The target is a DUF7344 domain-containing protein from Halobacteria: MSPDDPVHDVGTLSLDACLELLSNRQRRVILEFFLDSETNHASVDELISEIINEEASRTGERPGHDAVASTMFHVHLPKFADANVLEYDTRHLEVRYRGDPLIEAAYAKIQEIE

The starting design is a 70-residue minibinder: DEDELDEEELEEEIRRLGISPERVRKLIKDLIELFRKYYGGGEADYDEERALRKLFKVLIDLYEDRIKKQ

The two are predicted to dock like this:
Amino acid sequence: MSPDDPVHDVGTLSLDACLELLSNRQRRVILEFFLDSETNHASVDELISEIINEEASRTGERPGHDAVASTMFHVHLPKFADANVLEYDTRHLEVRYRGDPLIEAAYAKIQEIE
Amino acid sequence: DEDELDEEELEEEIRRLGISPERVRKLIKDLIELFRKYYGGGEADYDEERALRKLFKVLIDLYEDRIKKQ
Repeated sequence: MSPDDPVHDVGTLSLDACLELLSNRQRRVILEFFLDSETNHASVDELISEIINEEASRTGERPGHDAVASTMFHVHLPKFADANVLEYDTRHLEVRYRGDPLIEAAYAKIQEIE
Repeated sequence: DEDELDEEELEEEIRRLGISPERVRKLIKDLIELFRKYYGGGEADYDEERALRKLFKVLIDLYEDRIKKQ
């Protein structure tokens, strides 16, 4: 298996896929968690908690854990994994942030519009 | 088809949020250039209009999320 070659994921992260990842607030919370973290891994439970806490702080209401978990497993993790931005260990329910220079640069540019 | 706002409707939403549509149009060009340069200058034929629509939607979602419209 190749280590981290900049072109090893050619055709995996298009601009369209990048914008798709950024189009959902929960996925942005997940991305921000790793961008602000000094670790490149987290349990799925930690990410679910981060999403719940961020929404409660913003809206005053805590979303249901089962609803967030369902969306995490059926939508978010598959989309991030398909883009090779995150790796998902189904056995241990853990996530490893691979990162991608394109999504990181794109997100920064998008946030600078204001 | 009916679920998609046309570009003018998206621009109106962007303006309502206080974001300059001209800056969004510049941003999409910058993003296209970023992706092109990463892949070695290949002319991946990005449908700029489709990408712009997605960027508008991203910004609408992001901006409402961040400014707490009250």

The site is mostly helical. Target Leu15, Leu19, Leu22, Leu102, Ala106, Ile110 and Ile113 form a hydrophobic surface, bordered by charged residues such as Asp16, Glu20, Arg25 and Arg28. The binder covers it with its second and third helices, and every swap below is in the binder. All structures are computed, and outcomes reflect predicted interface quality, with no affinities measured.

The first variant swaps leucine 31 to phenylalanine in helix 2, where the leucine touches target Leu15, Ala106, Lys109 and Ile110. This is predicted to be strongly deleterious. The ring trades target Leu15 for Leu19, while binder Ile19, Leu55 and Val58 each lose packing. It probably takes up too much room and pushes its neighbors off the surface.

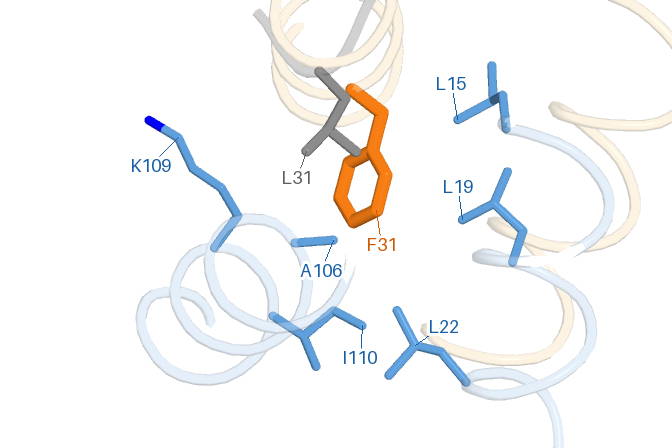
Leucine 31 to phenylalanine near target Leu15, Leu19 and Ile110, with the old side chain gray, the new one orange and target residues blue. In every panel, a dashed line is a polar contact in that particular model; the text follows the consensus of the predictions, so the two can differ.

Next come isoleucine 19 to leucine and tyrosine 46 to phenylalanine, both in loops, plus leucine 55 to valine in helix 3. The old residues rest on target Ile113, on Leu15, and on Leu19 and Ile110, respectively. The set is predicted to destabilize the complex greatly. Phe46 keeps its contact, but position 19 lets go and Val55 no longer reaches target Ile110. Thinner hydrophobic coverage is a plausible cause, though no swap is isolated.

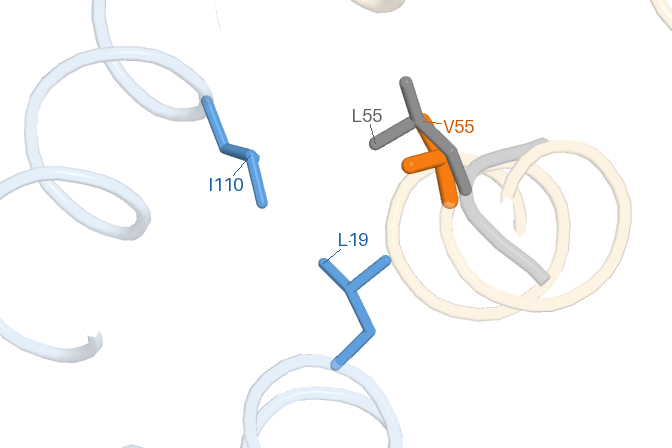
Leucine 55 to valine, with target Leu19 and Ile110.

Another variant combines leucine 27 to glutamine, tyrosine 38 to phenylalanine and leucine 59 to methionine. Leu27 lies against target Lys109, Ile110 and Ile113, Leu59 shares those isoleucines, and Tyr38 covers target Pro101 and Leu102. The prediction is strongly deleterious, with no reliable binding geometry. A polar amide at the hydrophobic position 27 is one suspect among the three changes.

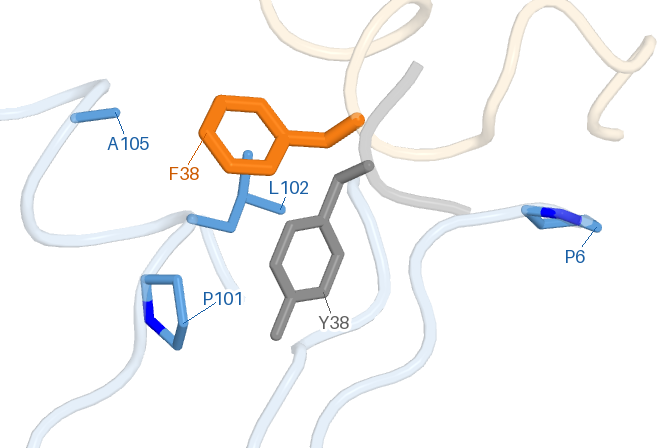
Tyrosine 38 to phenylalanine beside target Pro101 and Leu102.

Leucine 27 to phenylalanine, on its own, alters that same contact with target Lys109, Ile110 and Ile113. It too is predicted to be strongly deleterious. The binder cannot be placed with confidence, which suggests that hydrophobicity is not enough here and that a broad, rigid ring fits poorly.

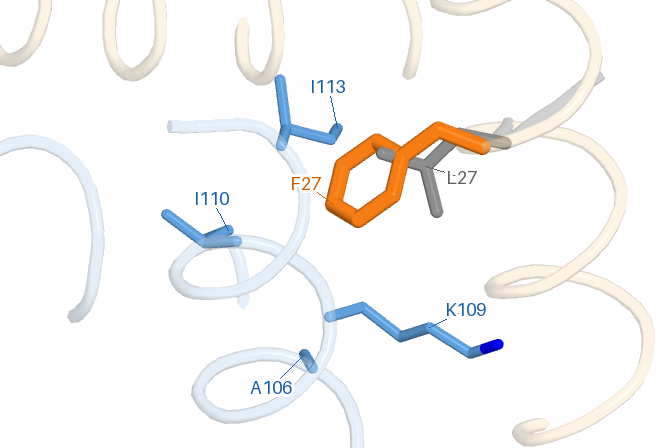
Leucine 27 to phenylalanine among target Lys109, Ile110 and Ile113.

Tyrosine 38 to asparagine replaces the ring over target Pro101 and Leu102 with a small amide. The swap is predicted to be neutral. Asn38 holds on to target Leu102, and binder Tyr39 picks up target Gly11, so the ring appears dispensable.

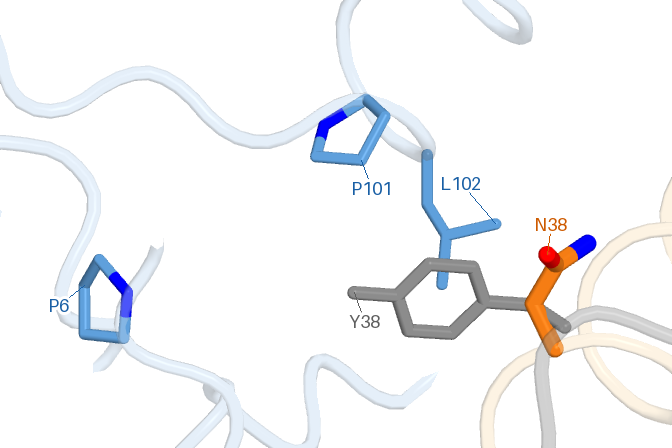
Tyrosine 38 to asparagine next to target Pro101 and Leu102.

The following variant carries isoleucine 32 to valine, tyrosine 38 to isoleucine and lysine 69 to glutamine. Ile32 grazes target Leu15, Tyr38 sits on target Pro101 and Leu102, and Lys69 has no lasting partner. Together they are predicted to be deleterious. The swapped positions keep much the same contacts, but binder Leu31 loses target Ile110 and binder Phe35 loses target Leu15 and Cys18. Helix 2 may be seated less well.

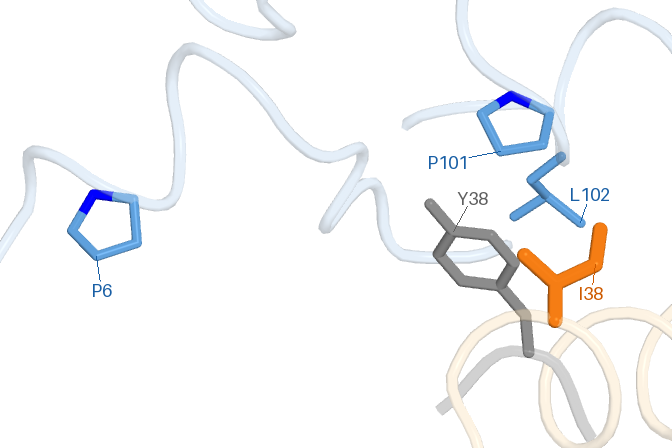
Tyrosine 38 to isoleucine, with target Pro6, Pro101 and Leu102.

Phenylalanine 35 to glutamine changes a helix 2 residue that spans target Leu13, Ser14, Leu15, Cys18 and Leu102. The predicted effect is neutral. Gln35 keeps much of that packing and hydrogen bonds to the target Leu13 backbone, as binder Tyr39 switches its own bond from there to target Asp100. New polar contacts may offset the lost ring, since the target loop offers backbone groups to pair with.

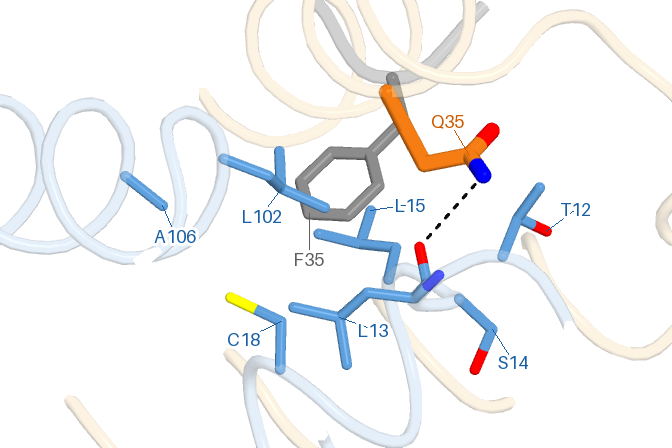
Phenylalanine 35 to glutamine near target Leu13, Leu15, Cys18 and Leu102.

With tyrosine 39 to arginine, the residue replaced is one that hydrogen bonds to the target Leu13 backbone and leans on target Leu102. This is also predicted to be neutral. Arg39 only brushes the area, so the tyrosine's bond seems to contribute little.

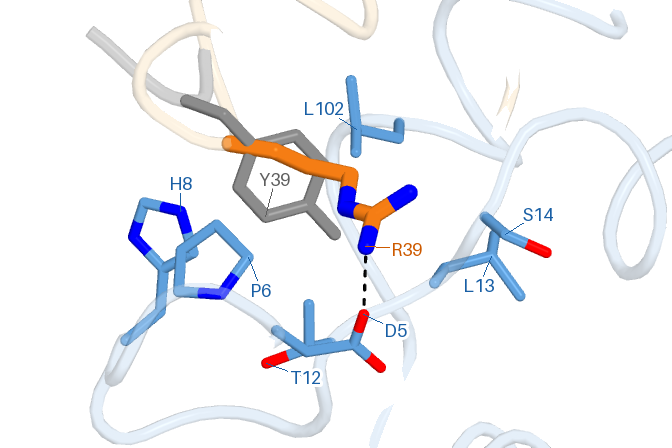
Tyrosine 39 to arginine by target Thr12, Leu13, Ser14 and Leu102.

Tyrosine 38 to isoleucine now appears alone, again at the contact with target Pro101 and Leu102. It is predicted to destabilize the complex, so it could account for the earlier three-swap result. Ile38 retains only target Leu102, but so does the neutral asparagine, and the contacts do not explain the difference. Branching close to the backbone may be awkward at this spot.

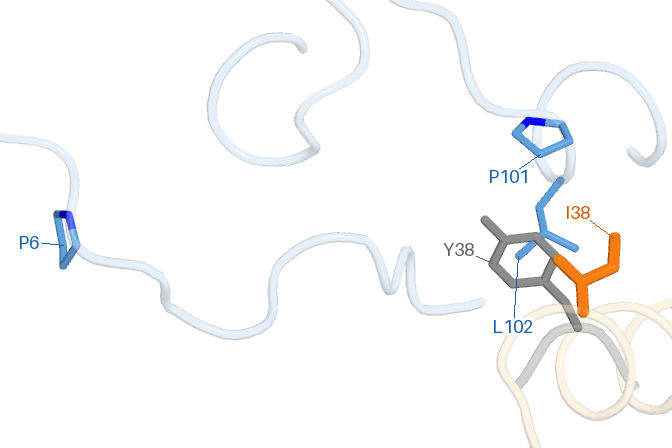
Tyrosine 38 to isoleucine alone, beside target Pro101 and Leu102.

Tyrosine 39 to glutamine revisits the residue that meets target Leu102 and the Leu13 backbone. The prediction is neutral. Gln39 bonds to the backbone of target Gly11 instead, another sign that this edge accepts different arrangements.

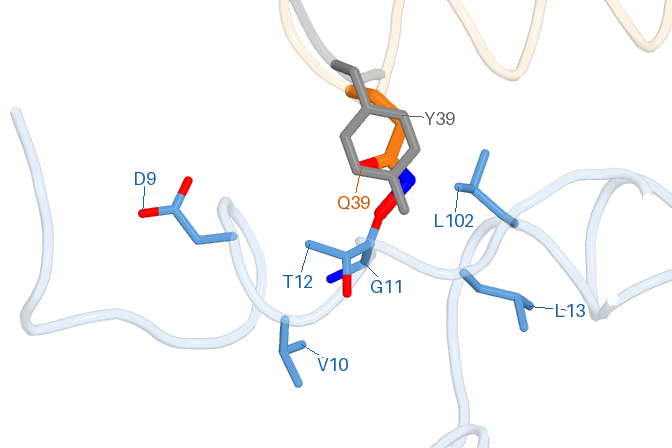
Tyrosine 39 to glutamine near target Gly11, Leu13 and Leu102.

Valine 58 to isoleucine, tyrosine 63 to leucine and lysine 68 to aspartate arrive together. Val58 touches target Leu22, Ser23 and Ile110, Tyr63 touches target Glu114, and Lys68 makes no steady contact. The combination is predicted to be neutral. Ile58 trades target Ile110 for Leu19, and Leu63 hardly reaches its partner. Binder Asp61 gains a salt bridge to target Arg25 while some packing disappears elsewhere, so gains and losses may cancel.

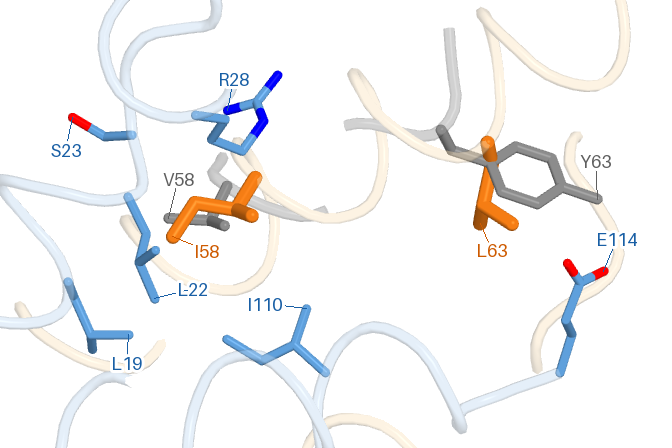
Valine 58 to isoleucine and tyrosine 63 to leucine, with target Leu19, Leu22, Ile110 and Glu114.

Then come isoleucine 19 to phenylalanine, leucine 31 to isoleucine and leucine 34 to isoleucine. Ile19 meets target Ile113, Leu31 sits among target Leu15, Ala106, Lys109 and Ile110, and Leu34 covers target Leu102 and Ala105. This variant is predicted to be beneficial and becomes the running best, carrying all three swaps forward. Phe19 stays on target Ile113, Ile31 keeps target Lys109 and Ile110, and Ile34 keeps target Ala105. The contacts actually thin out and do not explain the gain. A better shape match is possible, but no single swap can take the credit.

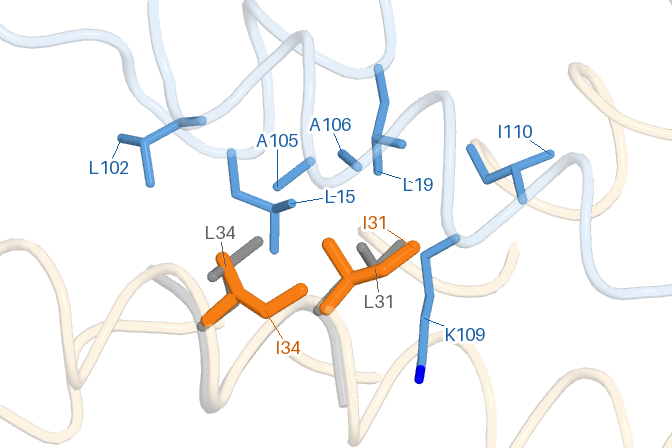
Leucine 31 to isoleucine and leucine 34 to isoleucine, facing target Leu102, Ala105, Lys109 and Ile110.

On that background, a variant introduces tyrosine 39 to aspartate, leucine 62 to methionine and tyrosine 63 to isoleucine. Tyr39 contacts target Thr12, Leu13 and Leu102, Leu62 rests on target Arg28, and Tyr63 now lies on target Ile113 and hydrogen bonds to Glu114. A large destabilization is predicted. Asp39 makes only glancing contact, Met62 moves to target Leu22, Tyr107 and Ile110, and Ile63 sits on target Ile110 and Ile113. Both tyrosines' hydrogen bonds disappear, as does the one from binder Arg23, so the extra hydrophobic packing may come at the cost of polar anchoring.

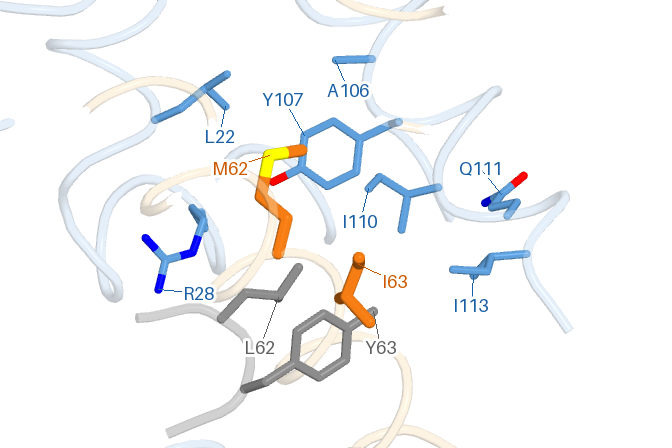
Leucine 62 to methionine and tyrosine 63 to isoleucine near target Leu22, Arg28, Tyr107 and Ile110.

Leucine 27 to tyrosine is next, with valine 58 to phenylalanine and glutamate 64 to aspartate. Leu27 packs against target Lys109, Ile110 and Ile113, Val58 against target Leu22 and Ser23, and Glu64 pairs with target Arg25. These swaps are predicted to be strongly deleterious, and no dependable complex emerges. Crowding is a reasonable guess given the earlier ring at position 27, although the other swaps may contribute.

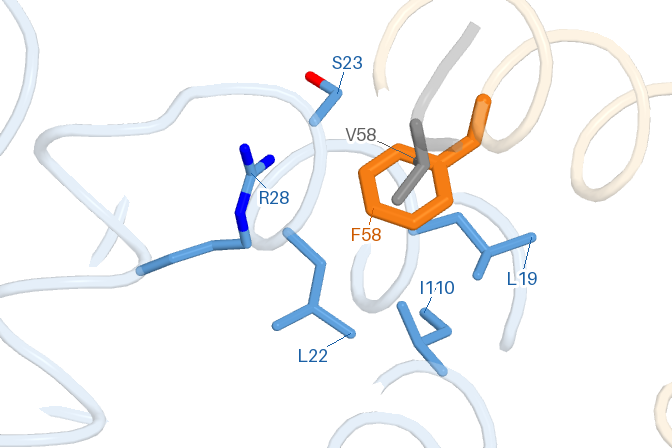
Valine 58 to phenylalanine, with target Leu19, Leu22 and Ser23.

Leucine 62 to lysine changes the helix 3 residue lying against target Arg28. It is predicted to stabilize the complex, and Lys62 joins the running best. The lysine still packs against that arginine despite their like charges, and its backbone hydrogen bonds to target Arg25. Binder Ile31 also gains target Ala106. A flexible chain with a polar tip may suit this charged border better than leucine.

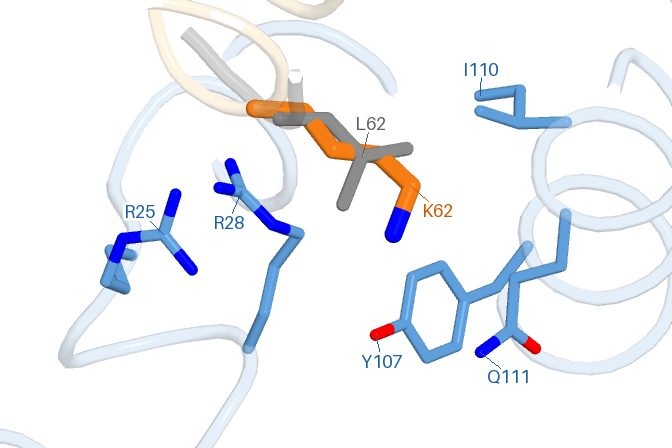
Leucine 62 to lysine beside target Arg25 and Arg28.

Isoleucine 31 to alanine trims the side chain that now contacts target Ala106, Lys109 and Ile110. The swap is predicted to be strongly deleterious, leaving the binder's placement uncertain. Alanine probably leaves a gap where phenylalanine overfills, pointing to a narrow size preference.

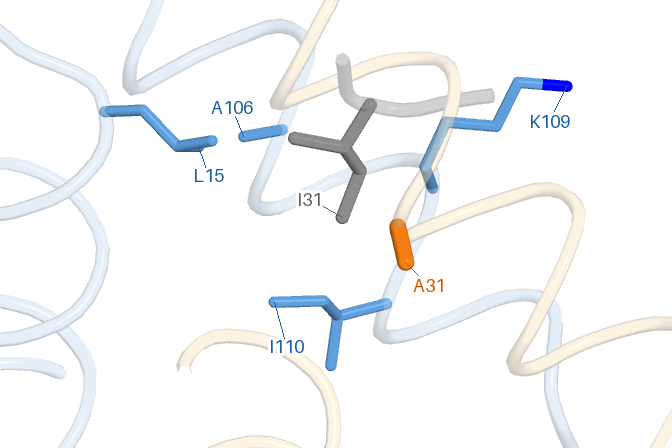
Isoleucine 31 to alanine, overlaid on the earlier design's pose, with target Ala106, Lys109 and Ile110.

Arginine 23 to lysine alters a helix 2 residue that lies on target Ile113 and hydrogen bonds to its backbone. A neutral result is predicted. Lys23 keeps the packing without the bond, suggesting that this bond alone matters little.

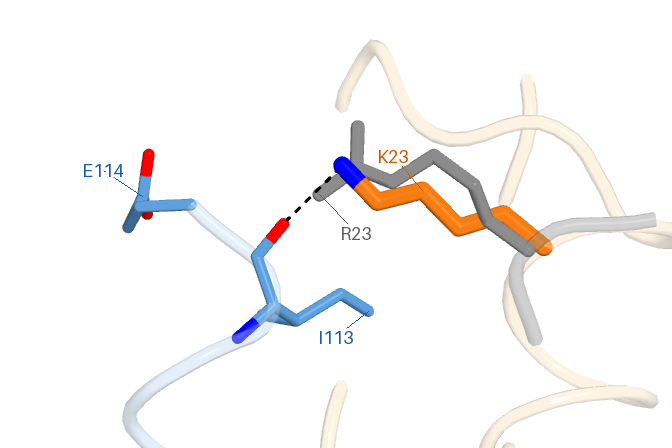
Arginine 23 to lysine by target Ile113 and Glu114.

Lysine 62 to glutamine removes the positive charge from the residue touching target Arg25 and Arg28. This is predicted to be neutral, so the lysine stays. Gln62 preserves the packing and backbone bond and adds a hydrogen bond to target Gln111. Lysine's advantage over leucine therefore seems to owe more to polarity or shape than to charge.

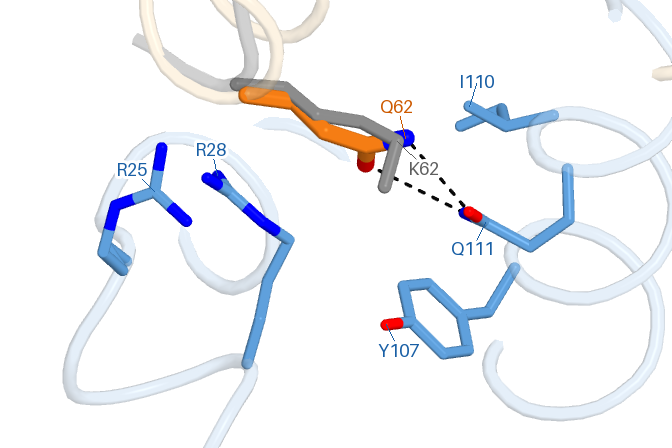
Lysine 62 to glutamine among target Arg25, Arg28 and Gln111.

A further variant joins aspartate 30 to tryptophan, valine 58 to serine and leucine 59 to tyrosine. The old residues touch target Lys109, Leu22 and Ser23, and Ile113, respectively. The trio is predicted to destabilize the complex severely, with no trustworthy pose. Added bulk and the loss of valine's hydrophobic surface could both be responsible.

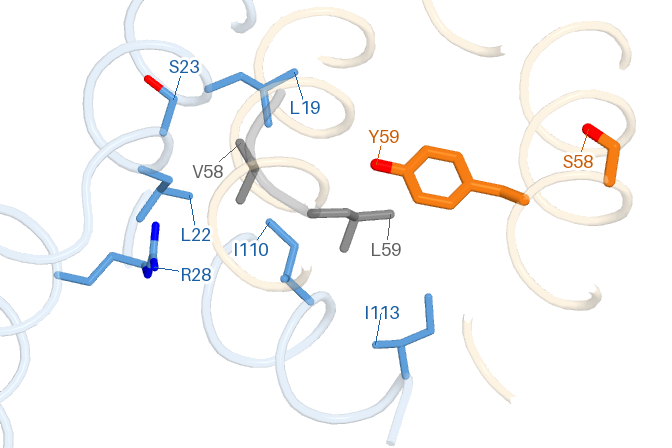
Valine 58 to serine and leucine 59 to tyrosine, overlaid on the earlier design's pose, with target Leu22, Ser23 and Ile113.

The best design overall differs from the start by Phe19, Ile31, Ile34 and Lys62, and its predicted interface is confident: DEDELDEEELEEEIRRLGFSPERVRKLIKDIIEIFRKYYGGGEADYDEERALRKLFKVLIDKYEDRIKKQ

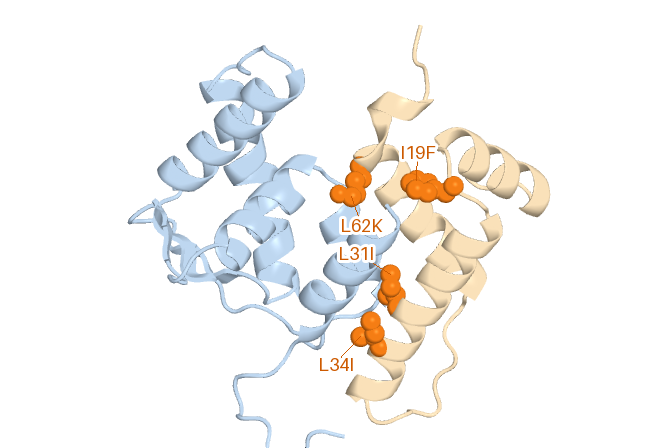
The whole final complex, with the target pale blue, the binder pale orange and side chains that differ from the start as orange spheres.

For this target, the predictions favor medium-sized aliphatic side chains over the central hydrophobic surface. The clearest evidence is at binder positions 27 and 31, facing target Lys109 and Ile110: keep leucine at 27 and isoleucine or leucine at 31, avoiding rings at either and alanine at 31. Binder Leu55, Val58 and Leu59 extend that packing, and Phe19 and Ile34 flank it, though these positions change only in combinations.

At the border, the predictions favor lysine or glutamine at binder position 62, beside target Arg25 and Arg28. The best design also retains salt bridges from binder Arg50 and Lys54 to target Asp16 and from binder Asp61 to target Arg28, none tested directly. There is more freedom at the edges, where binder position 23 accepts lysine, 35 glutamine, 38 asparagine, and 39 arginine or glutamine, each without a predicted gain. Isoleucine at 38 is best avoided.